User: The target is a nuclear transport factor 2 family protein from a Deltaproteobacteria bacterium, and the binder is a 92-residue minibinder.

Target sequence: MNPRKKKPLDRSRQVRSTSEVFQDHLQKRKASALEEDIQDNYDENIVLLTCIGIYRGHDGVRESAKVLTESLPNSDFEYYNELVDGEFAFLEWRAFSDHKEVKEGADSFVIRGGKIVAQSIHYKVHPRTD

Starting binder: MKKLKDLKDDDIVTRKELEELFLQYIAIQHKEDKKRGKLKSKGPSYSEEENKKMIKELRELLDKAQTEPISKSEAIIIMDALYNRVSKELNQ

Predicted starting complex, target first:
């Protein structure tokens, strides 16, 4: 006898696409809504491989974001290259604060089941040119 | 002892070297913040106790992040974040 799964299909809107997760993540970080971003977009077992270390889980995401914010207080962010293909997303960004800047920041993402399950982050902080 | 001004972005530093570099970074940032009127104290530098607090924060962050060894450019990110965090506490 073939098991006839009679389960109704989940509504497709509850399993967000890679693009939907990625765009929501960007929107929430631009709005300084870190905790909403973490709850909605990050897998609880997320691994961040970053230029400043390895961070794991939602607490790891909080710590990594804290370092960035503290190195660039009151900064403006620009996202200037956004790519999505399959499970993967890629972001290039820049940021400016009063005295410091990031000229070319880059993130990559693995997004599965409507959540970010892996991310890499690279950036350098420079003094602003006059 | 390595000098911060002599390092290139991709030069690699040890944790011990990073502590020495952070003390140099703190001194530079103190001078800049003094010029900008951001310091409560008018002394020429942070106290030994204040510097120890900043070094303690560095050690804790490096332990959590499992970072070793690290490039100068990555060290700058960490040093800038920690300086801004602790100097804010020390000056209000």
């Amino acid at each position: 006898m073939n098991p006839r799964k009679k389960k109704p299909l989940d509504r497709s809107r509850q399993v967000r696409s890679t693009s939907e997760v990625f765009q929501d993540h960007l929107q929430k970080r631009k709005a300084s809504a870190l905790e909403e971003d973490i709850q909605d977009n990050y897998d609880e077992n997320i691994v961040l491989l970053t230029c400043i270390g390895i961070y794991r889980g939602h607490d790891g995401v909080r710590e990594s974001a804290k370092v960035l914010t503290e190195s660039l207080p009151n900064s403006d962010f620009e996202y200037y290259n956004e790519l999505v293909d399959g499970e993967f997303a890629f972001l290039e960004w820049r940021a400016f604060s009063d005295h410091k800047e990031v000229k070319e920041g880059a993130d990559s993402f693995v997004i599965r089941g409507g959540k970010i399950v892996a991310q890499s982050i690279h950036y350098k902080v420079h003094p602003r040119t006059d | 002892m390595k000098k911060l001004k002599d390092l290139k972005d991709d030069d690699i530093v040890t944790r011990k070297e990073l502590e020495e570099l952070f003390l140099q970074y703190i001194a530079i940032q103190h001078k800049e913040d003094k010029k900008r009127g951001k310091l409560k104290s008018k002394g020429p530098s942070y106290s030994e106790e204040e510097n120890k607090k900043m070094i303690k924060e560095l050690r804790e962050l490096l332990d959590k992040a499992q970072t070793e060894p690290i490039s100068k450019s990555e060290a700058i990110i960490i040093m800038d974040a920690l300086y801004n965090r602790v100097s804010k506490e020390l000056n209000q």

What does the site look like?

Expert: The target offers a helical stretch with E63, K66, V67, E70 and S71, a loop and strand running from C51 to R56, and loops carrying H99, K100 and Y123 to H126. The binder meets it mainly through helix 3. The structures and the effects on binding discussed here are all computed, and none is measured. Each design is compared with the reference, meaning the best design so far.

User: What does R85T do to the starting binder?

Expert: R85T is computed to be strongly unfavorable. Binder R85, in helix 3, forms a salt bridge with target E70, although it also lies near the positive K66. Threonine is short and neutral, so losing that bridge is a plausible cause, but the variant cannot be placed reliably on the target.

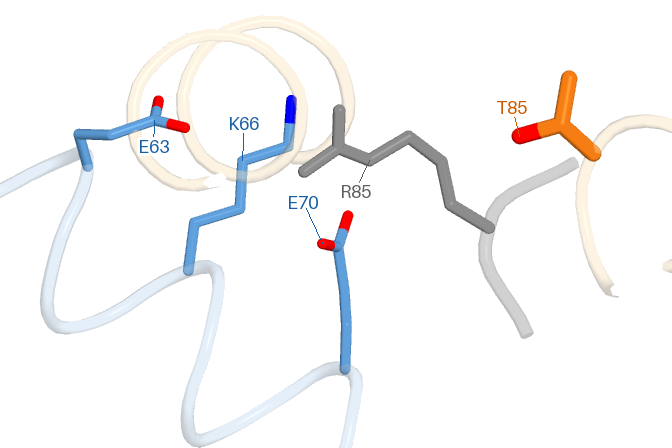
R85T overlaid on the earlier pose, with the old side chain gray, the new one orange, and target E63, K66 and E70 blue. These views use one predicted model apiece and draw its polar contacts as dashes; only those that persist from model to model count as bonds in the text.

User: What about K64H with A81D?

Expert: The predicted effect is strongly negative. In the reference, binder K64 in helix 2 only grazes target I54, while A81 in helix 3 rests against target V67, E70 and S71. An aspartate there might repel E70, but no dependable pose emerges and the two mutations are not separated.

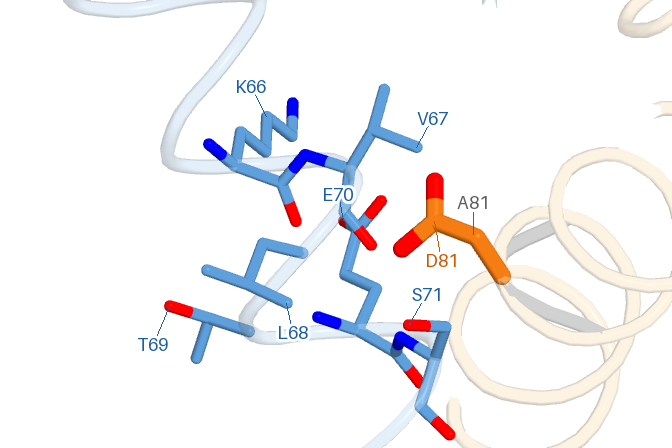
A81D overlaid on the earlier pose, beside target K66 through S71.

User: And R36Y?

Expert: R36Y is computed to be highly unfavorable. Binder R36, in helix 1, lies against target H99. A rigid aromatic ring may not fit where the flexible arginine does, though the variant's placement is too uncertain to tell.

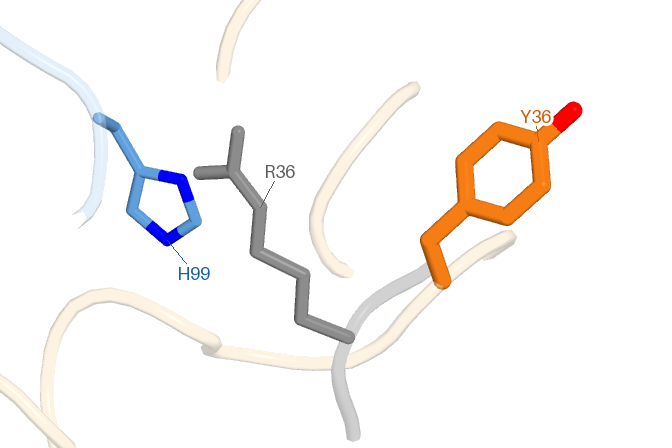
R36Y overlaid on the earlier pose, with target H99.

User: How does D80N fare?

Expert: Its predicted effect is positive, and this design becomes the reference. Binder D80, in helix 3, simply rests on target S71. Asparagine hydrogen bonds to the S71 backbone and to target K100, and the backbone of binder I77 gains a bond to S71. The amide is about the same size as the carboxylate but can donate hydrogen bonds, which probably explains the gain.

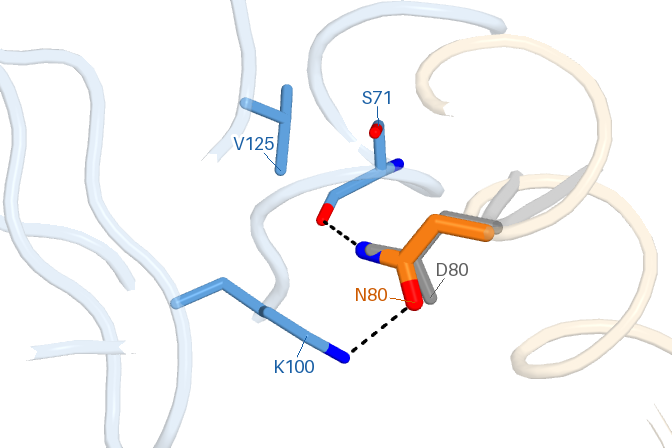
D80N with target S71, K100 and V125.

User: What happens with L61Q and E74G together?

Expert: The pair is computed to be favorable, and both join D80N in the reference. In binder helix 2, L61 brushes target V67, whereas Q61 lightly touches Y55 and E63 as well. In helix 3, glycine gives up E74's packing against target C51, leaving faint contact with C51 and I52. Elsewhere, binder D9 reaches target K124, and binder K64 gains a salt bridge to target E63 while nearing the like-charged K66. These indirect gains may matter, but neither mutation can be credited alone.

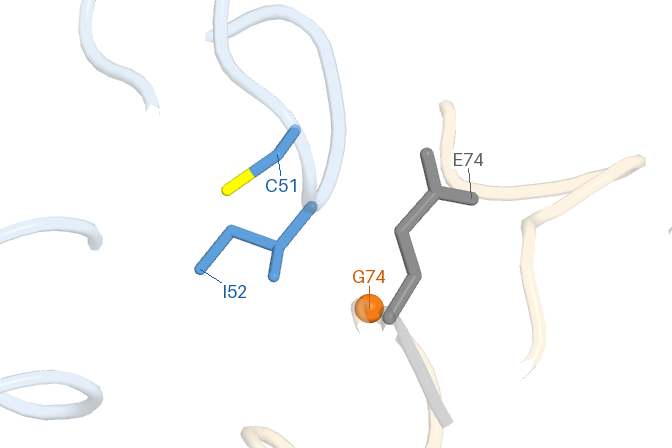
E74G with target C51 and I52.

User: What does R36K do?

Expert: The predicted effect is neutral, so the reference keeps arginine. Lysine only skims target H99, and hydrogen bonds from binder Y25 to target K100 and binder K38 to H99 disappear. Set beside the tyrosine design, this suggests that a flexible, positive side chain matters more than these exact contacts.

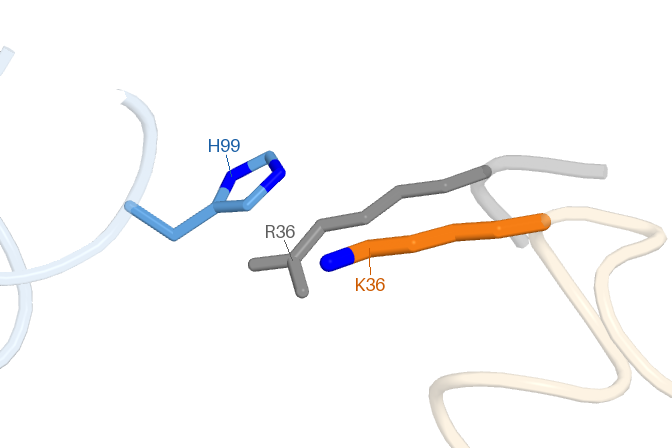
R36K with target H99.

User: And Q66K with I70R?

Expert: Together they are computed to be very unfavorable. Both lie in the binder loop before helix 3. The new lysine keeps glutamine's packing on target I54 and adds a backbone hydrogen bond, but brings its charge near target R56. Binder I70 grazes target C51 and I52, while arginine finds no lasting partner. Binder D9 and T67 also lose contact with target K124 and I52, respectively. Charge repulsion or a disturbed loop could be responsible.

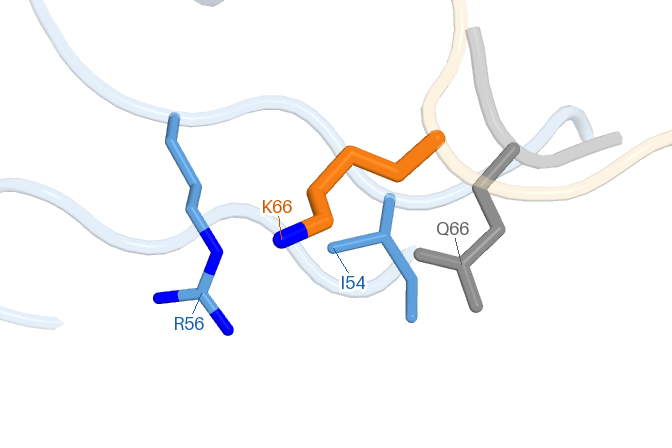
Q66K with target I54 and R56.

User: What about S71T, at the binder's own S71?

Expert: S71T is computed to be favorable and is carried into the reference. Neither serine nor threonine at this loop position touches the target consistently. Nearby, binder Q66 gains a backbone-to-backbone hydrogen bond with target I54, while binder T67 leaves target I52. The branched threonine may adjust the loop's shape, though the contacts do not settle the cause.

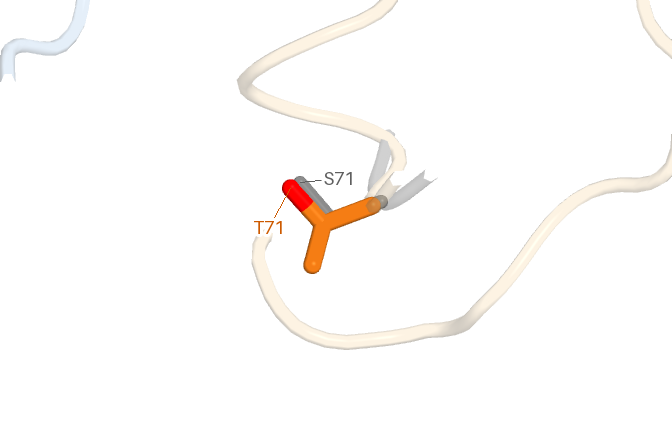
Binder S71T, with no target residue close enough to draw.

User: How does A81F come out?

Expert: Its predicted effect is large and negative. Like alanine, the ring contacts target V67 and E70, but it trades target S71 for K66. Binder Q66 loses its hold on target I54, and binder N80 loses a hydrogen bond to target S71. The extra bulk seems to displace neighboring contacts.

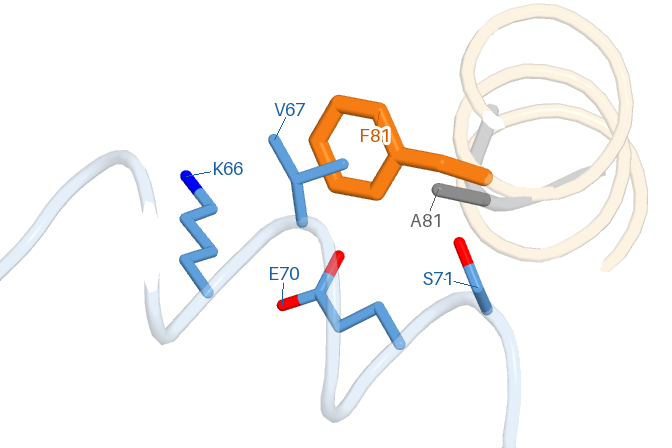
A81F with target K66, V67, E70 and S71.

User: What does A65M do?

Expert: It is computed to be about neutral and is not kept. This binder loop residue switches from target Y55 to I52. Binder N80 gains packing on target K100, but binder K64 loses packing on target E63 and binder Q66 releases target I54. The gains and losses may cancel.

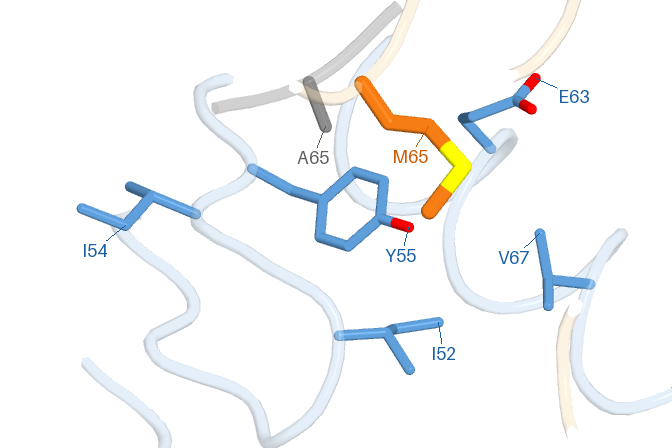
A65M with target I52, I54, Y55, E63 and V67.

User: And A65L?

Expert: Essentially no change is predicted, so alanine stays. Where alanine sits against target Y55, leucine only brushes Y55 and I52. Binder Q66 loses its backbone bond to target I54, while binder R36 bonds to target H99 and binder N80 settles against target K100. Larger hydrophobic residues appear tolerated here, without benefit.

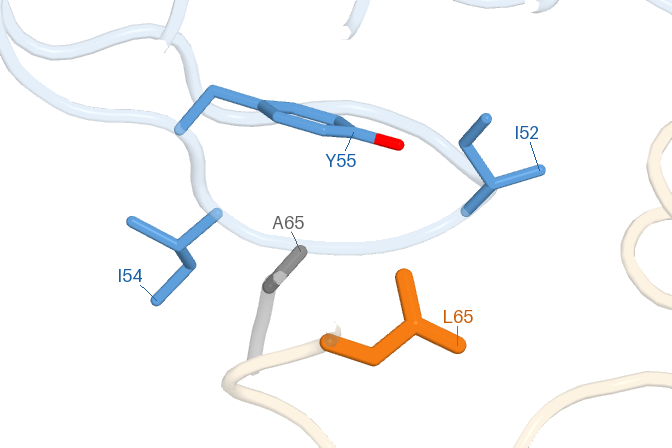
A65L with target I52, I54 and Y55.

User: What is the effect of I77F?

Expert: I77F is computed to be strongly unfavorable. Binder I77, in helix 3, sits on a hydrophobic patch of target I52, Y123 and V125. Phenylalanine keeps these and adds packing on target V67, L68 and S71. The binder loop's contacts also shift, with A65 replacing Q66 as the backbone partner of target I54. The added contacts do not explain the result, though the ring may be crowding the patch.

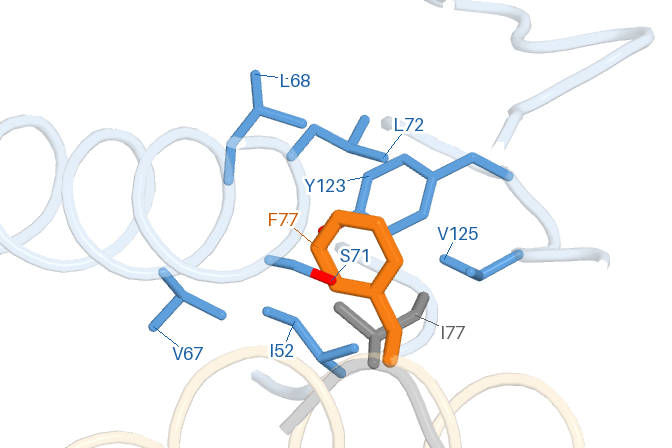
I77F with target I52, V67, L68, S71, L72, Y123 and V125.

User: And I77V?

Expert: The predicted effect is neutral, and the reference stands. Valine retains the packing on target I52, Y123 and V125 and the backbone bond to target S71. Binder R36 and N84 gain hydrogen bonds to target H99 and S71, respectively. A compact, branched side chain seems sufficient.

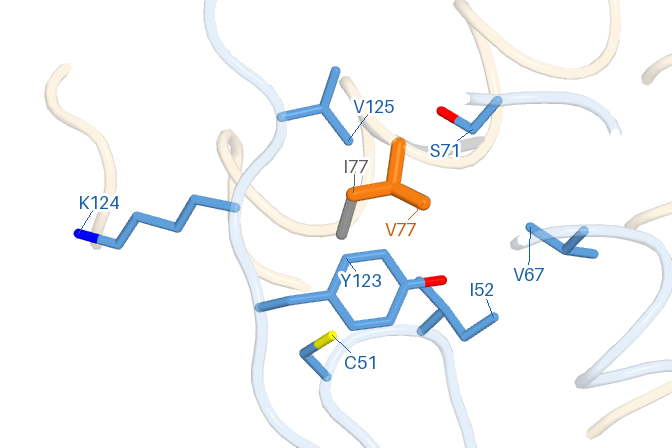
I77V with target C51, I52, V67, S71, Y123, K124 and V125.

User: How does A81Y fare?

Expert: It is computed to be highly unfavorable. Tyrosine, like phenylalanine, lies against target K66, V67 and E70 and gives up alanine's contact with S71. Binder T67 gains a bond to the target I52 backbone, but bonds from binder Q66 to target I54 and binder K38 to target H99 vanish. Size is again the likely problem.

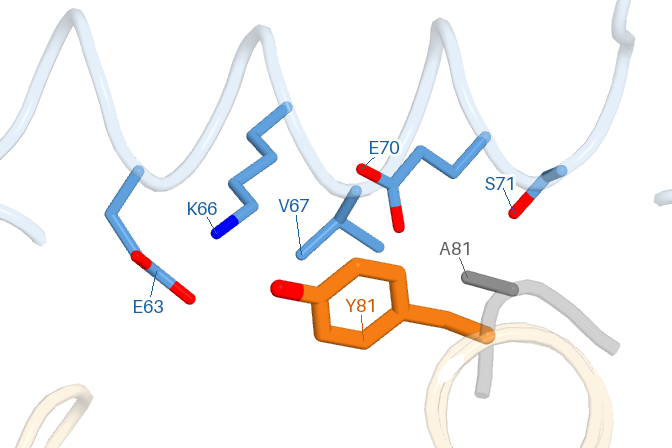
A81Y with target E63, K66, V67, E70 and S71.

User: What about S73D with I78Y?

Expert: The predicted effect is strongly negative. In the reference's helix 3, S73 touches target K124 and I78 touches target I52. Aspartate might be expected to suit the lysine, and tyrosine might be too large beside I52, but without a trustworthy pose or separate designs, neither idea is tested.

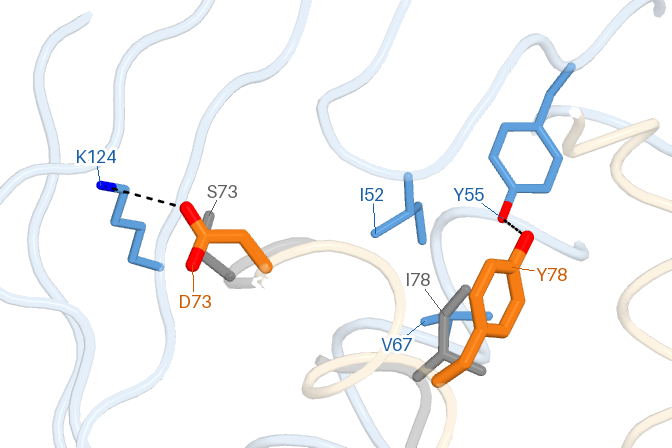
I78Y and S73D overlaid on the earlier pose, with target I52, Y55, V67 and K124.

User: What does A81H do?

Expert: A81H is computed to be very unfavorable. Histidine keeps alanine's target partners, V67, E70 and S71, and even hydrogen bonds to E70. However, binder K64 loses packing on target E63, and binder Q66 loses its backbone bond to target I54. A local hydrogen bond apparently cannot repay the cost of fitting in a ring.

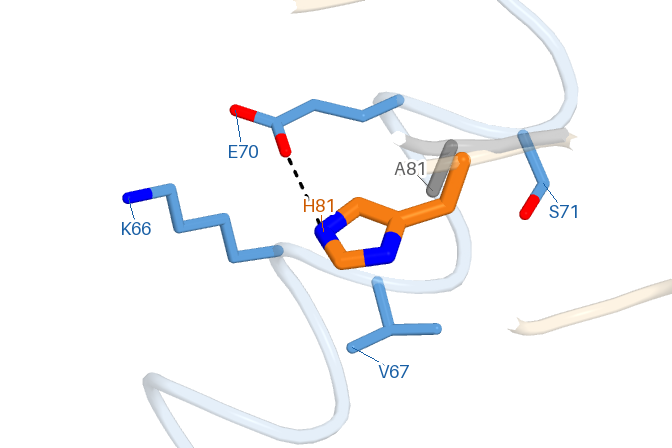
A81H with target K66, V67, E70 and S71.

User: And A81N?

Expert: A large negative effect is predicted. Asparagine turns alanine's packing on target V67 and S71 into hydrogen bonds, to the backbone in the case of V67. Farther away, binder D9, Y25 and R36 lose contacts with target K124, K100 and H99, respectively. Even this modest enlargement may change how the whole binder sits.

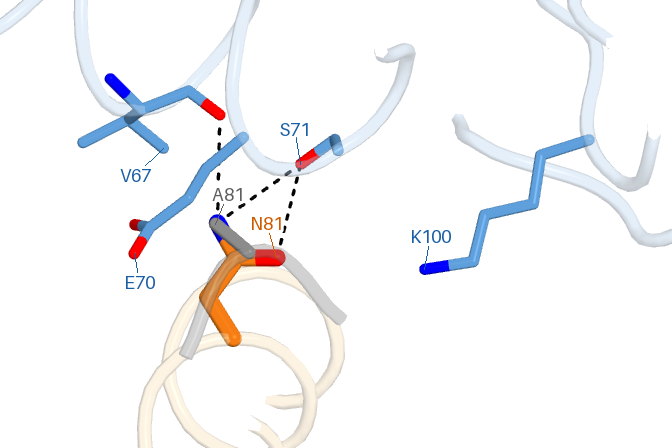
A81N with target V67, E70, S71 and K100.

User: How does N84A come out?

Expert: It is computed to be strongly unfavorable. Binder N84, in helix 3, hydrogen bonds to the backbone of target E70, which alanine's methyl group cannot do. Binder N80 also loses its bonds to the target S71 backbone and K100, and binder Y25 loses its bond to K100. This suggests that N84 supports a wider polar network.

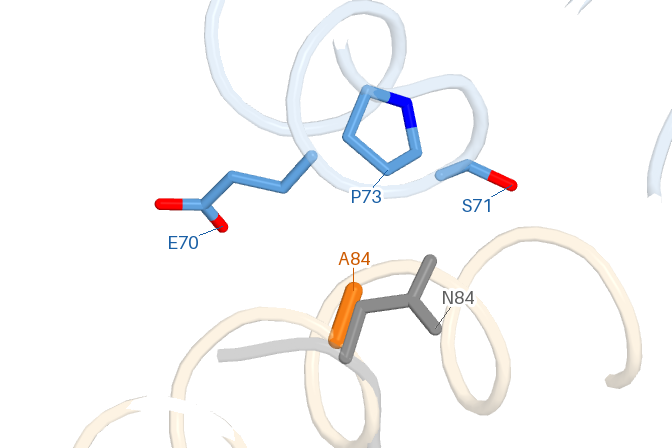
N84A with target E70, S71 and P73.

User: Which design is best overall?

Expert: The one carrying L61Q, S71T, E74G and D80N. It is computed to be far more favorable than the start, and its interface is predicted with confidence.

Final binder: MKKLKDLKDDDIVTRKELEELFLQYIAIQHKEDKKRGKLKSKGPSYSEEENKKMIKELREQLDKAQTEPITKSGAIIIMNALYNRVSKELNQ

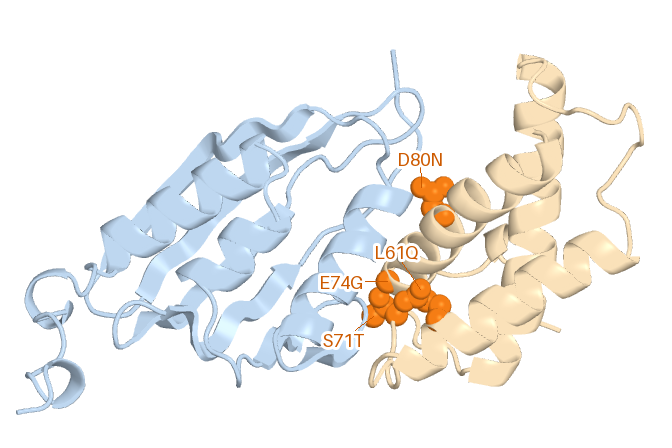
The final complex, with the target pale blue, the binder pale orange, and side chains that differ from the start as orange spheres.

User: What does this target want from a binder?

Expert: The predictions favor a closely seated helix 3. On the binder, that means isoleucine or valine at 77 against target I52, Y123 and V125, and a small alanine at 81 against the target helix. Asparagines at 80 and 84 supply hydrogen bonds to the target backbone at S71 and E70, and arginine at 85 pairs with the E70 side chain.

Around this core, they favor a flexible, positive residue at binder position 36, threonine at 71, and Q61 with G74 as a pair, while position 65 accepts alanine, methionine or leucine. They argue against enlarging 81, placing an aromatic ring at 36 or 77, stripping the amide from 84 or the charge from 85, and combining Q66K with I70R or S73D with I78Y. In the core, they prefer compact packing and well-placed hydrogen bond donors to extra contact gained through bulk.